# Reading a minibinder interface through its mutations

The target is a DUF4097 family beta strand repeat-containing protein from Streptococcus, possibly a single domain of it.

Target sequence: MNVFKAISFWMIPKITITVPFNKLEACNIKVKYSTAVFKWLKADDISLYTAGGSIFINDLECNTCSLTCDMGNTSLQGIIQKNANFTCGMGNIIFSGDQKTPSYKLKVNSGIITVNGFSYTNTTYEQKNPNCESPNFYLNCNMGNIAIT

Starting binder, 68 residues: MEPIKPTLSAKKFSEEFIKLAKEKVEELKKHKPKKLTLKYKDKDGNEIEITLTARKEDLVSNDAELEI

Predicted starting complex, target first:
Amino acid sequence: MNVFKAISFWMIPKITITVPFNKLEACNIKVKYSTAVFKWLKADDISLYTAGGSIFINDLECNTCSLTCDMGNTSLQGIIQKNANFTCGMGNIIFSGDQKTPSYKLKVNSGIITVNGFSYTNTTYEQKNPNCESPNFYLNCNMGNIAIT
Amino acid sequence: MEPIKPTLSAKKFSEEFIKLAKEKVEELKKHKPKKLTLKYKDKDGNEIEITLTARKEDLVSNDAELEI
């Protein structure tokens, strides 16, 4: 076993693909055994999948976002206007957005749910906003943590 | 606020992936397709697939550029 892994820990190169569109109709991303970092993704519908890797998005803007992660971590920052449906088998789901009072339905089987900095030991957290135009966030993590702010 | 730690399995971009991405940017410039797919699989089984669907009204917009 060599010690060459030390070089790979300092920096992860990133590639930026800049497209000429302000907002896309749809964006589908599948990552297997890798880490993907996106400066921004703006589309009506975003679908994300990872089998054994991680996805980080710094500026997300969409109406709907669907995420399936078998194993790994996901960190999304941005605005989801209508629906978010995130599922993770093993790992953490982090979402950060400046949104008015969303409706949340969050579940973990083994882990901690954190909402706006407050941690809950229950396996579920539910918050309903009576405003029918508020976005709905459904997050389910089997083994790991959910953090929403 | 904590950043997500990089994994030991984090994939570095290969010369082949960079070449493919540049070809897709040129395709956007010349043809302005409604749907663009970038799919890459290396010899170790690491995969990335990105599919972008453009709005019709944006098909007459600016040229695409790849920044690495």
């Amino acid at each position: 076993m060599n010690v060459f892994k030390a070089i790979s820990f300092w920096m992860i190169p990133k590639i930026t693909i800049t497209v000429p569109f302000n907002k896309l109709e749809a964006c589908n991303i599948k990552v297997k055994y890798s880490t993907a970092v996106f400066k921004w993704l703006k589309a009506d519908d975003i679908s994300l999948y990872t089998a054994g890797g991680s996805i980080f998005i710094n500026d997300l803007e969409c109406n709907t976002c669907s995420l399936t992660c078998d194993m790994g971590n996901t960190s999304l920052q941005g605005i989801i206007q209508k629906n978010a449906n995130f599922t993770c088998g093993m790992g953490n789901i982090i979402f950060s957005g400046d949104q008015k009072t969303p409706s949340y339905k969050l579940k973990v089987n083994s882990g901690i749910i954190t909402v706006n900095g407050f941690s809950y030991t229950n396996t579920t957290y539910e918050q309903k906003n009576p405003n029918c135009e508020s976005p709905n966030f459904y997050l389910n993590c089997n083994m790991g943590n959910i953090a929403i702010t | 606020m904590e950043p997500i730690k990089p994994t030991l399995s984090a994939k570095k971009f290969s010369e082949e992936f960079i070449k493919l991405a540049k070809e897709k940017v040129e395709e956007l410039k010349k043809h302005k397709p409604k749907k663009l797919t970038l799919k890459y699989k290396d010899k170790d089984g690491n995969e990335i697939e990105i599919t972008l669907t453009a709005r019709k009204e944006d098909l007459v917009s600016n040229d695409a550029e790849l920044e690495i």

The site consists of beta strands and their connecting loops. Binder strand 3 initially pairs with the target between E25 and K32, and strand 4 lies by target T16 and I17. All structures and binding changes here are a model's predictions, not observations. Each variant is compared with its parent, the best design so far, and mutations always refer to the binder.

## 1. L8I/I50V/D58E/L66M

L8 has no steady contact, I50 meets target I29 and F38, D58 target F21, and L66 target I17. Do these mutations cost us anything in binding?

Yes, predicted binding drops. The model cannot place the variant reliably, so its contacts are unknown and no single mutation can be blamed.

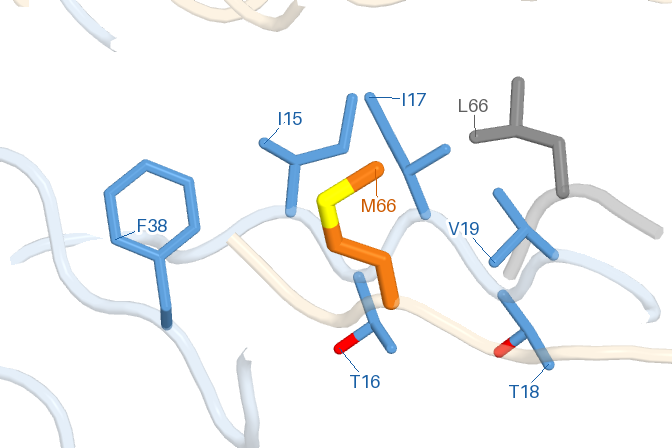
L66M near target I17 and F38, with the variant overlaid on the parent's pose: old side chain gray, new one orange, target residues blue. Throughout, dashed lines are the polar contacts of just the one model drawn; the text counts only contacts that most of the models share.

## 2. L59Y

Loop residue L59 makes no lasting contact. What happens to binding when the binder carries tyrosine here?

Binding probably improves. The pose shifts and Y59 rests against target P20 and F21, whose rings plausibly suit an aromatic partner. This variant becomes the parent.

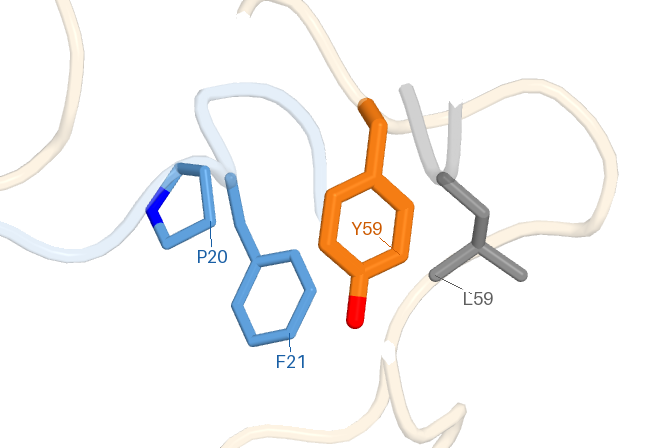
L59Y beside target P20 and F21, with the parent overlaid on the variant's pose.

## 3. I48M/E49I/R55L/E65G

I48 touches target V31, while E49 and E65 form backbone hydrogen bonds with target K30 and T18, respectively. R55 meets target K23 and E25 and forms a salt bridge with target D44. Verdict on this set?

Strongly detrimental in the prediction, with no dependable pose. Leucine cannot keep the salt bridge and glycine may loosen strand 4, but neither effect is isolated.

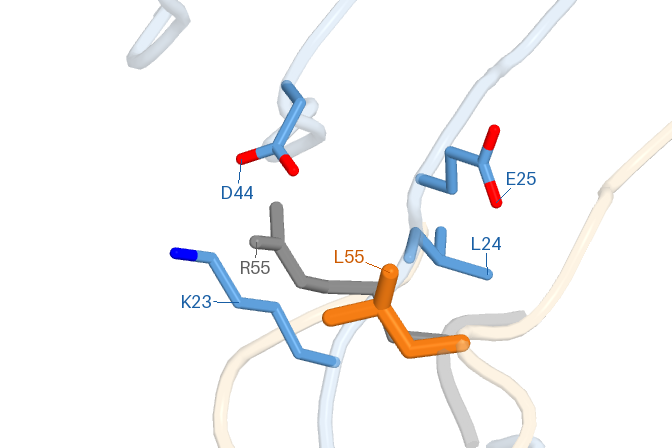
R55L with target K23, E25 and D44.

## 4. I50V/A54G/R55Y/E67V

I50 contacts target I29 and F38, A54 target F21, and R55 target K23, E25 and D44. E67 pairs with the backbone of target T16. Would this be a step backward?

Yes, predicted binding worsens greatly, and the placement is uncertain. Trimming two nonpolar side chains and removing arginine's charge could all contribute.

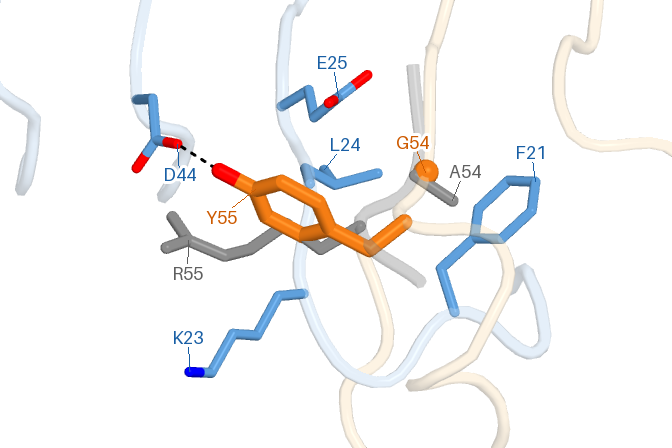
R55Y and A54G near target F21, E25 and D44.

## 5. I4W/A10F/K11I/R55F

Among these loop residues, I4 and K11 have no steady contact, A10 grazes target I12, and R55 bridges to target D44. Does the set cost any binding?

Yes, the model expects a loss. In a shifted pose, W4 brushes target N22, F10 meets target I15 and F38, and I11 reaches target V37. F55 lies against target K23 through E25 and D44, without the salt bridge. The added nonpolar contacts apparently fail to compensate.

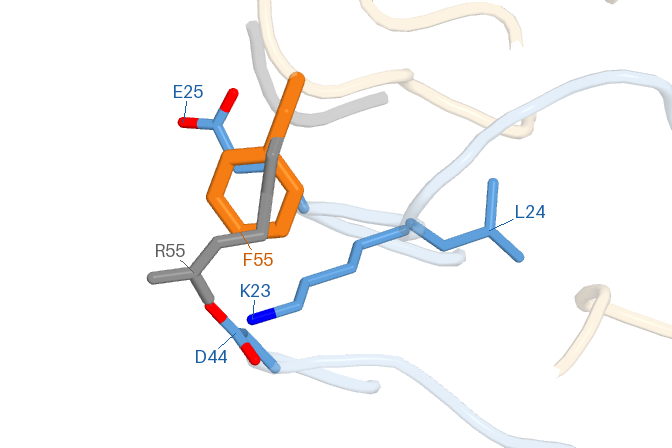
R55F against target K23, L24, E25 and D44.

## 6. K11I

K11 has no regular partner on the target. What happens when the binder carries K11I alone?

Binding probably deteriorates. The pose moves, and I11 finds no partner either. An exposed loop position may simply suit lysine better than a hydrophobic residue.

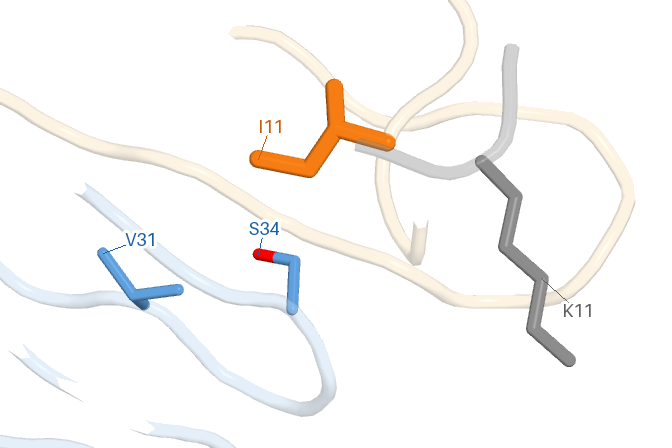
K11I near target V31 and S34, with the parent overlaid on the variant's pose.

## 7. A10N

A10 only skims target I12. Verdict on asparagine here?

Detrimental, by prediction. The pose shifts, N10 faintly touches target M11, and binder L28 gains target F21. These contacts do not explain the decline.

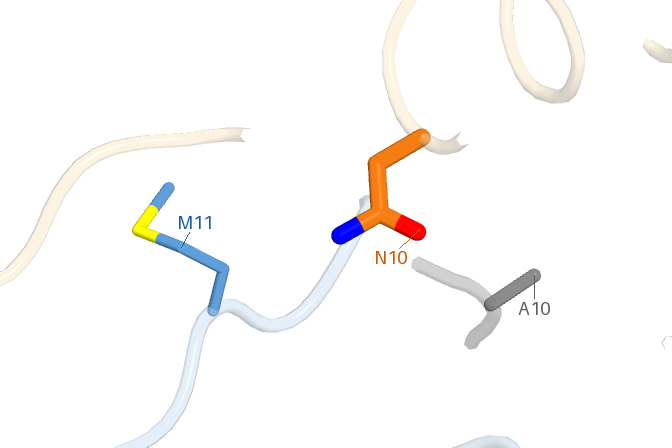
A10N near target M11, with the parent overlaid on the variant's pose.

## 8. E2K/P6I/L52F/V60I

E2 and P6 lack steady contacts. L52, in strand 3, touches target L24 and C27, and loop residue V60 hydrogen-bonds to the backbone of target P20. Would this set be a step backward?

No, it is a large predicted step forward, and the new parent. K2 meets target W40. I6 touches target F38 and pairs with the backbone of target I17, possibly helped by an amide hydrogen that proline lacks. F52 additionally reaches target V19, I29 and F38, while I60 adds packing against target P20, F21 and N22. Fuller hydrophobic coverage and strand pairing are likely reasons, though credit belongs to the whole set.

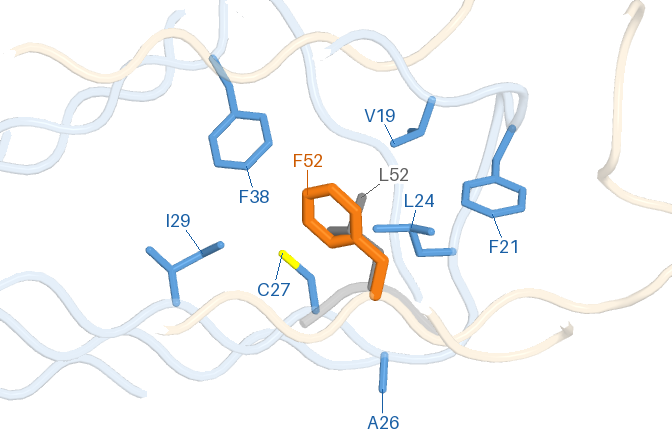
L52F among target V19, L24, C27, I29 and F38.

## 9. K5N/T7F/F13I/T53W

In strand 1, K5 lies along target T16 and T18, and T7 hydrogen-bonds to target T16 and V37. F13 covers target P13 through I15, and T53 pairs with target E25 and A26. Do these mutations cost any binding?

Yes, a great deal in the model. N5 hydrogen-bonds to target T18, I13 keeps the same partners, and W53 stays paired. F7 retains the backbone bond to target V37 but loses the bond to target T16, which may be part of the cost.

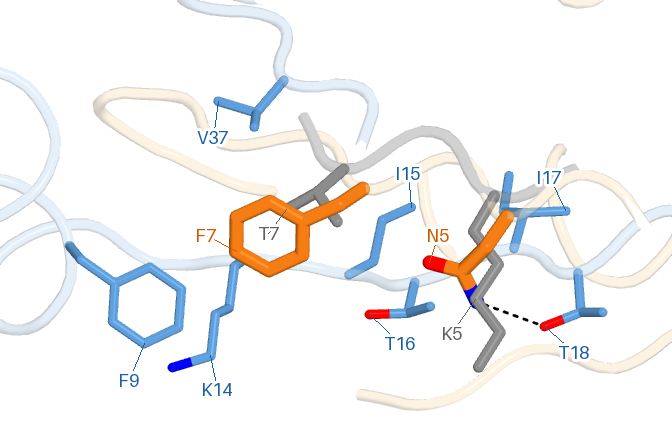
T7F and K5N near target K14, T16, T18 and V37.

## 10. K12E

Loop residue K12 has no consistent contact. What happens to binding when its charge is reversed?

Binding probably deteriorates sharply. E12 just grazes target P13, while binder F52 loses target I29 and F38. The local contacts offer no clear cause.

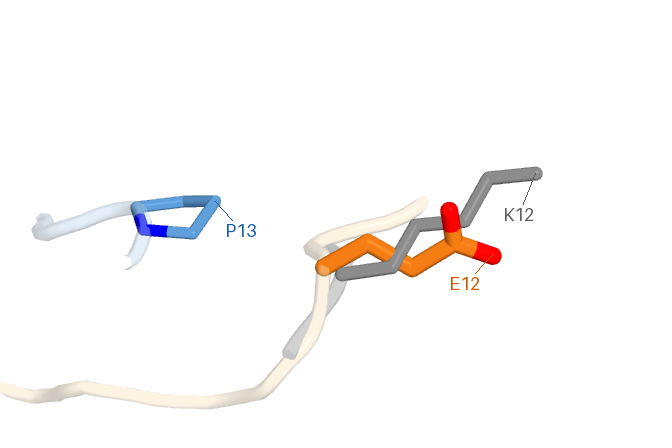
K12E beside target P13.

## 11. K34G

Binder K34 bridged to target E25 in the starting design but has no steady contact in this parent. Verdict on glycine?

Predicted to be detrimental. G34 also stays clear of the target, so the effect may be indirect, perhaps through a floppier loop.

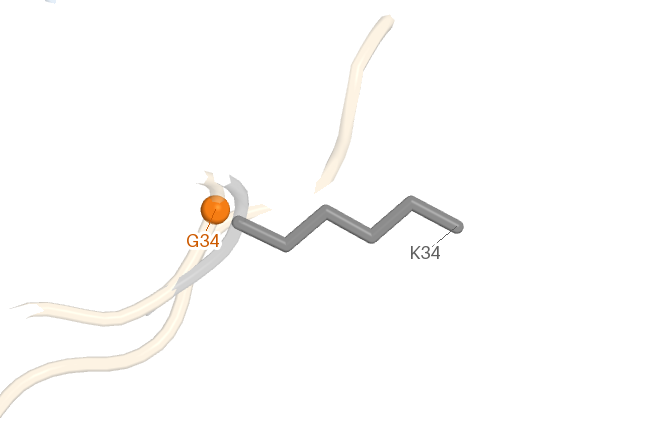
K34G, with no target residue close enough to draw.

## 12. S14G

S14 sits in a loop, without a stable target contact. Would S14G be a step backward?

Yes, modelled binding is much worse. G14 makes no contact either. Extra flexibility could unsettle neighboring binder F13, although the contacts do not establish this.

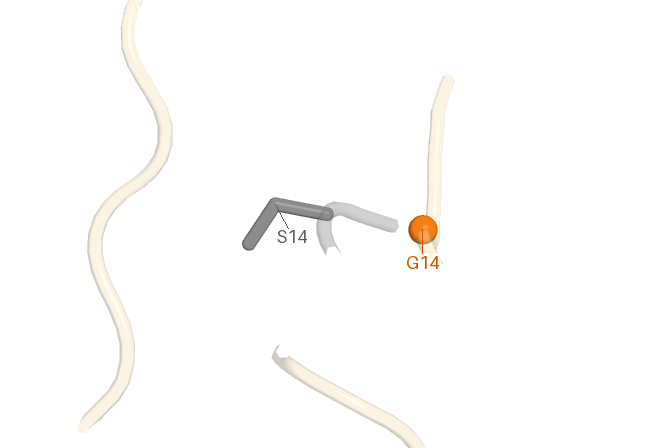
S14G, with no target residue in drawing range.

## 13. K24F

K24, in helix 1, does not engage the target. Does phenylalanine here cost anything?

No cost; binding is predicted to hold about level, and the parent is kept. F24 also stays off the interface. Binder F52 loses target I29 and F38 here too, so that loss alone is a poor explanation for declines elsewhere.

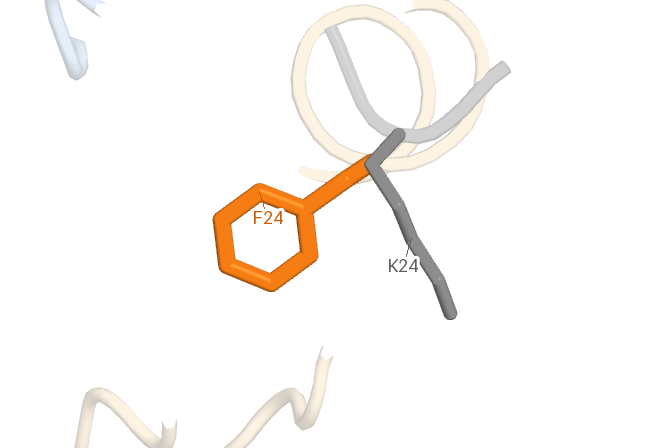
K24F, with no target residue near enough to show.

## 14. E65P

E65, in strand 4, shares a backbone hydrogen bond with target T18. What happens when proline takes its place?

Binding probably weakens. The bond disappears and P65 only brushes target T18. Proline lacks an amide hydrogen and constrains the backbone, which likely disrupts strand pairing.

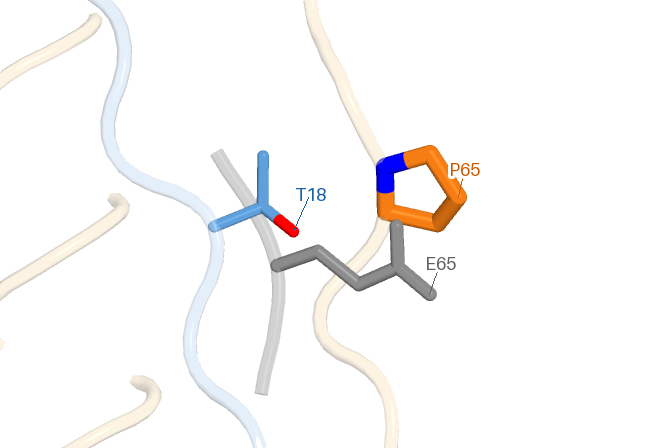
E65P beside target T18.

## 15. K2E/I6F/Y59L/E65K

K2 touches target W40, I6 target I17 and F38, Y59 target P20 and F21, and E65 target T18. Verdict on this combination?

Detrimental, the model suggests. E2, F6 and K65 keep those partners, but L59 loses target P20. That fits the earlier gain from tyrosine, though the other mutations may contribute.

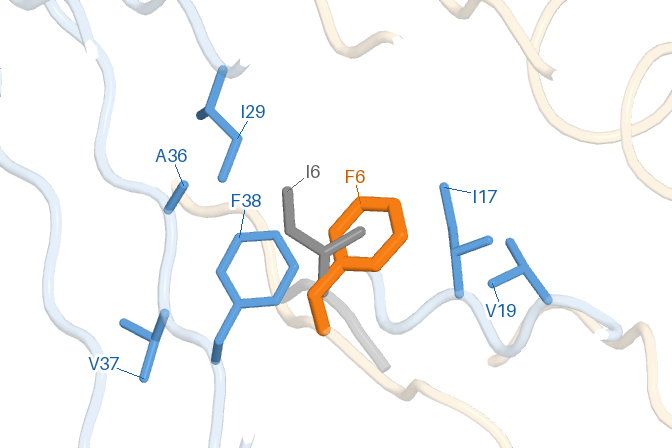
I6F near target I17, V19 and F38.

## 16. L8V

In this parent, L8 of strand 1 pairs with the backbone of target I15 and rests against target A36. Would valine be a step backward?

Yes, predicted binding falls steeply. V8 keeps the backbone bond but loses target A36, probably because the shorter side chain cannot reach it.

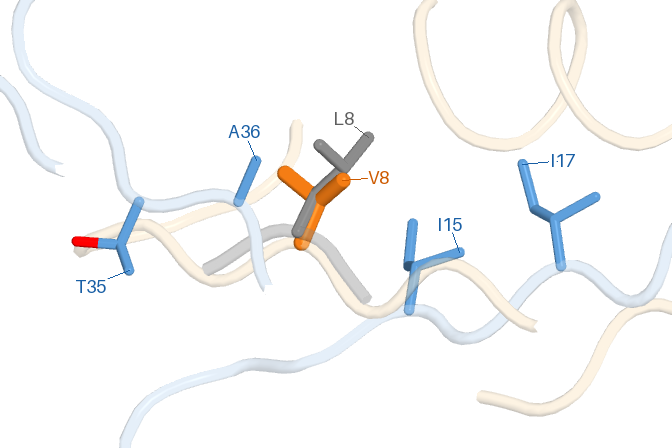
L8V near target I15 and A36.

## What this target wants

The best design is variant 8, which carries E2K/P6I/L52F/L59Y/V60I. Its predicted binding is far better than the starting design's, and its interface is modelled with confidence.

Final sequence: MKPIKITLSAKKFSEEFIKLAKEKVEELKKHKPKKLTLKYKDKDGNEIEITFTARKEDYISNDAELEI

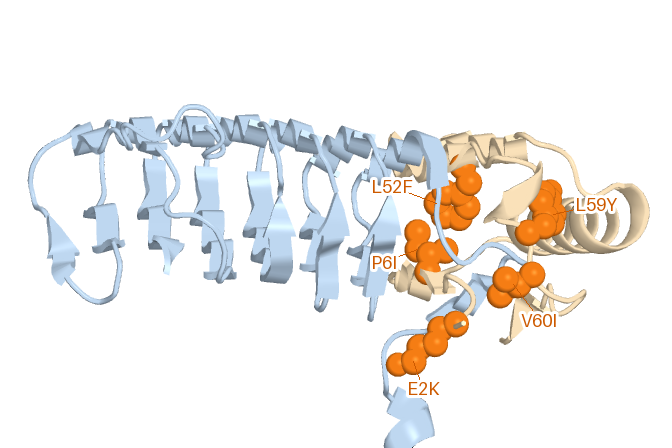
The final complex, with the target pale blue, the binder pale orange and side chains changed from the start as orange spheres.

The predictions favor extensive backbone pairing: binder strand 1 with target I15, I17, T35 and V37, strand 3 along target E25 to K32, and strand 4 with target T16 and T18. Hydrophobic binder residues I4, I6 and F52 gather around target F38, while Y59 and I60 cover target P20 and F21. Single mutations support an aromatic ring at binder position 59 and leucine's reach at position 8; the case for I6, F52 and I60 rests on their joint introduction.

Polar binder contacts appear worth keeping, notably T7 with target T16 and R55 with target D44, though neither was changed alone. The predictions disfavor proline at binder position 65, glycine at 14 or 34, and the loop mutations A10N, K11I and K12E. Even a residue with no target contact is not necessarily free to change.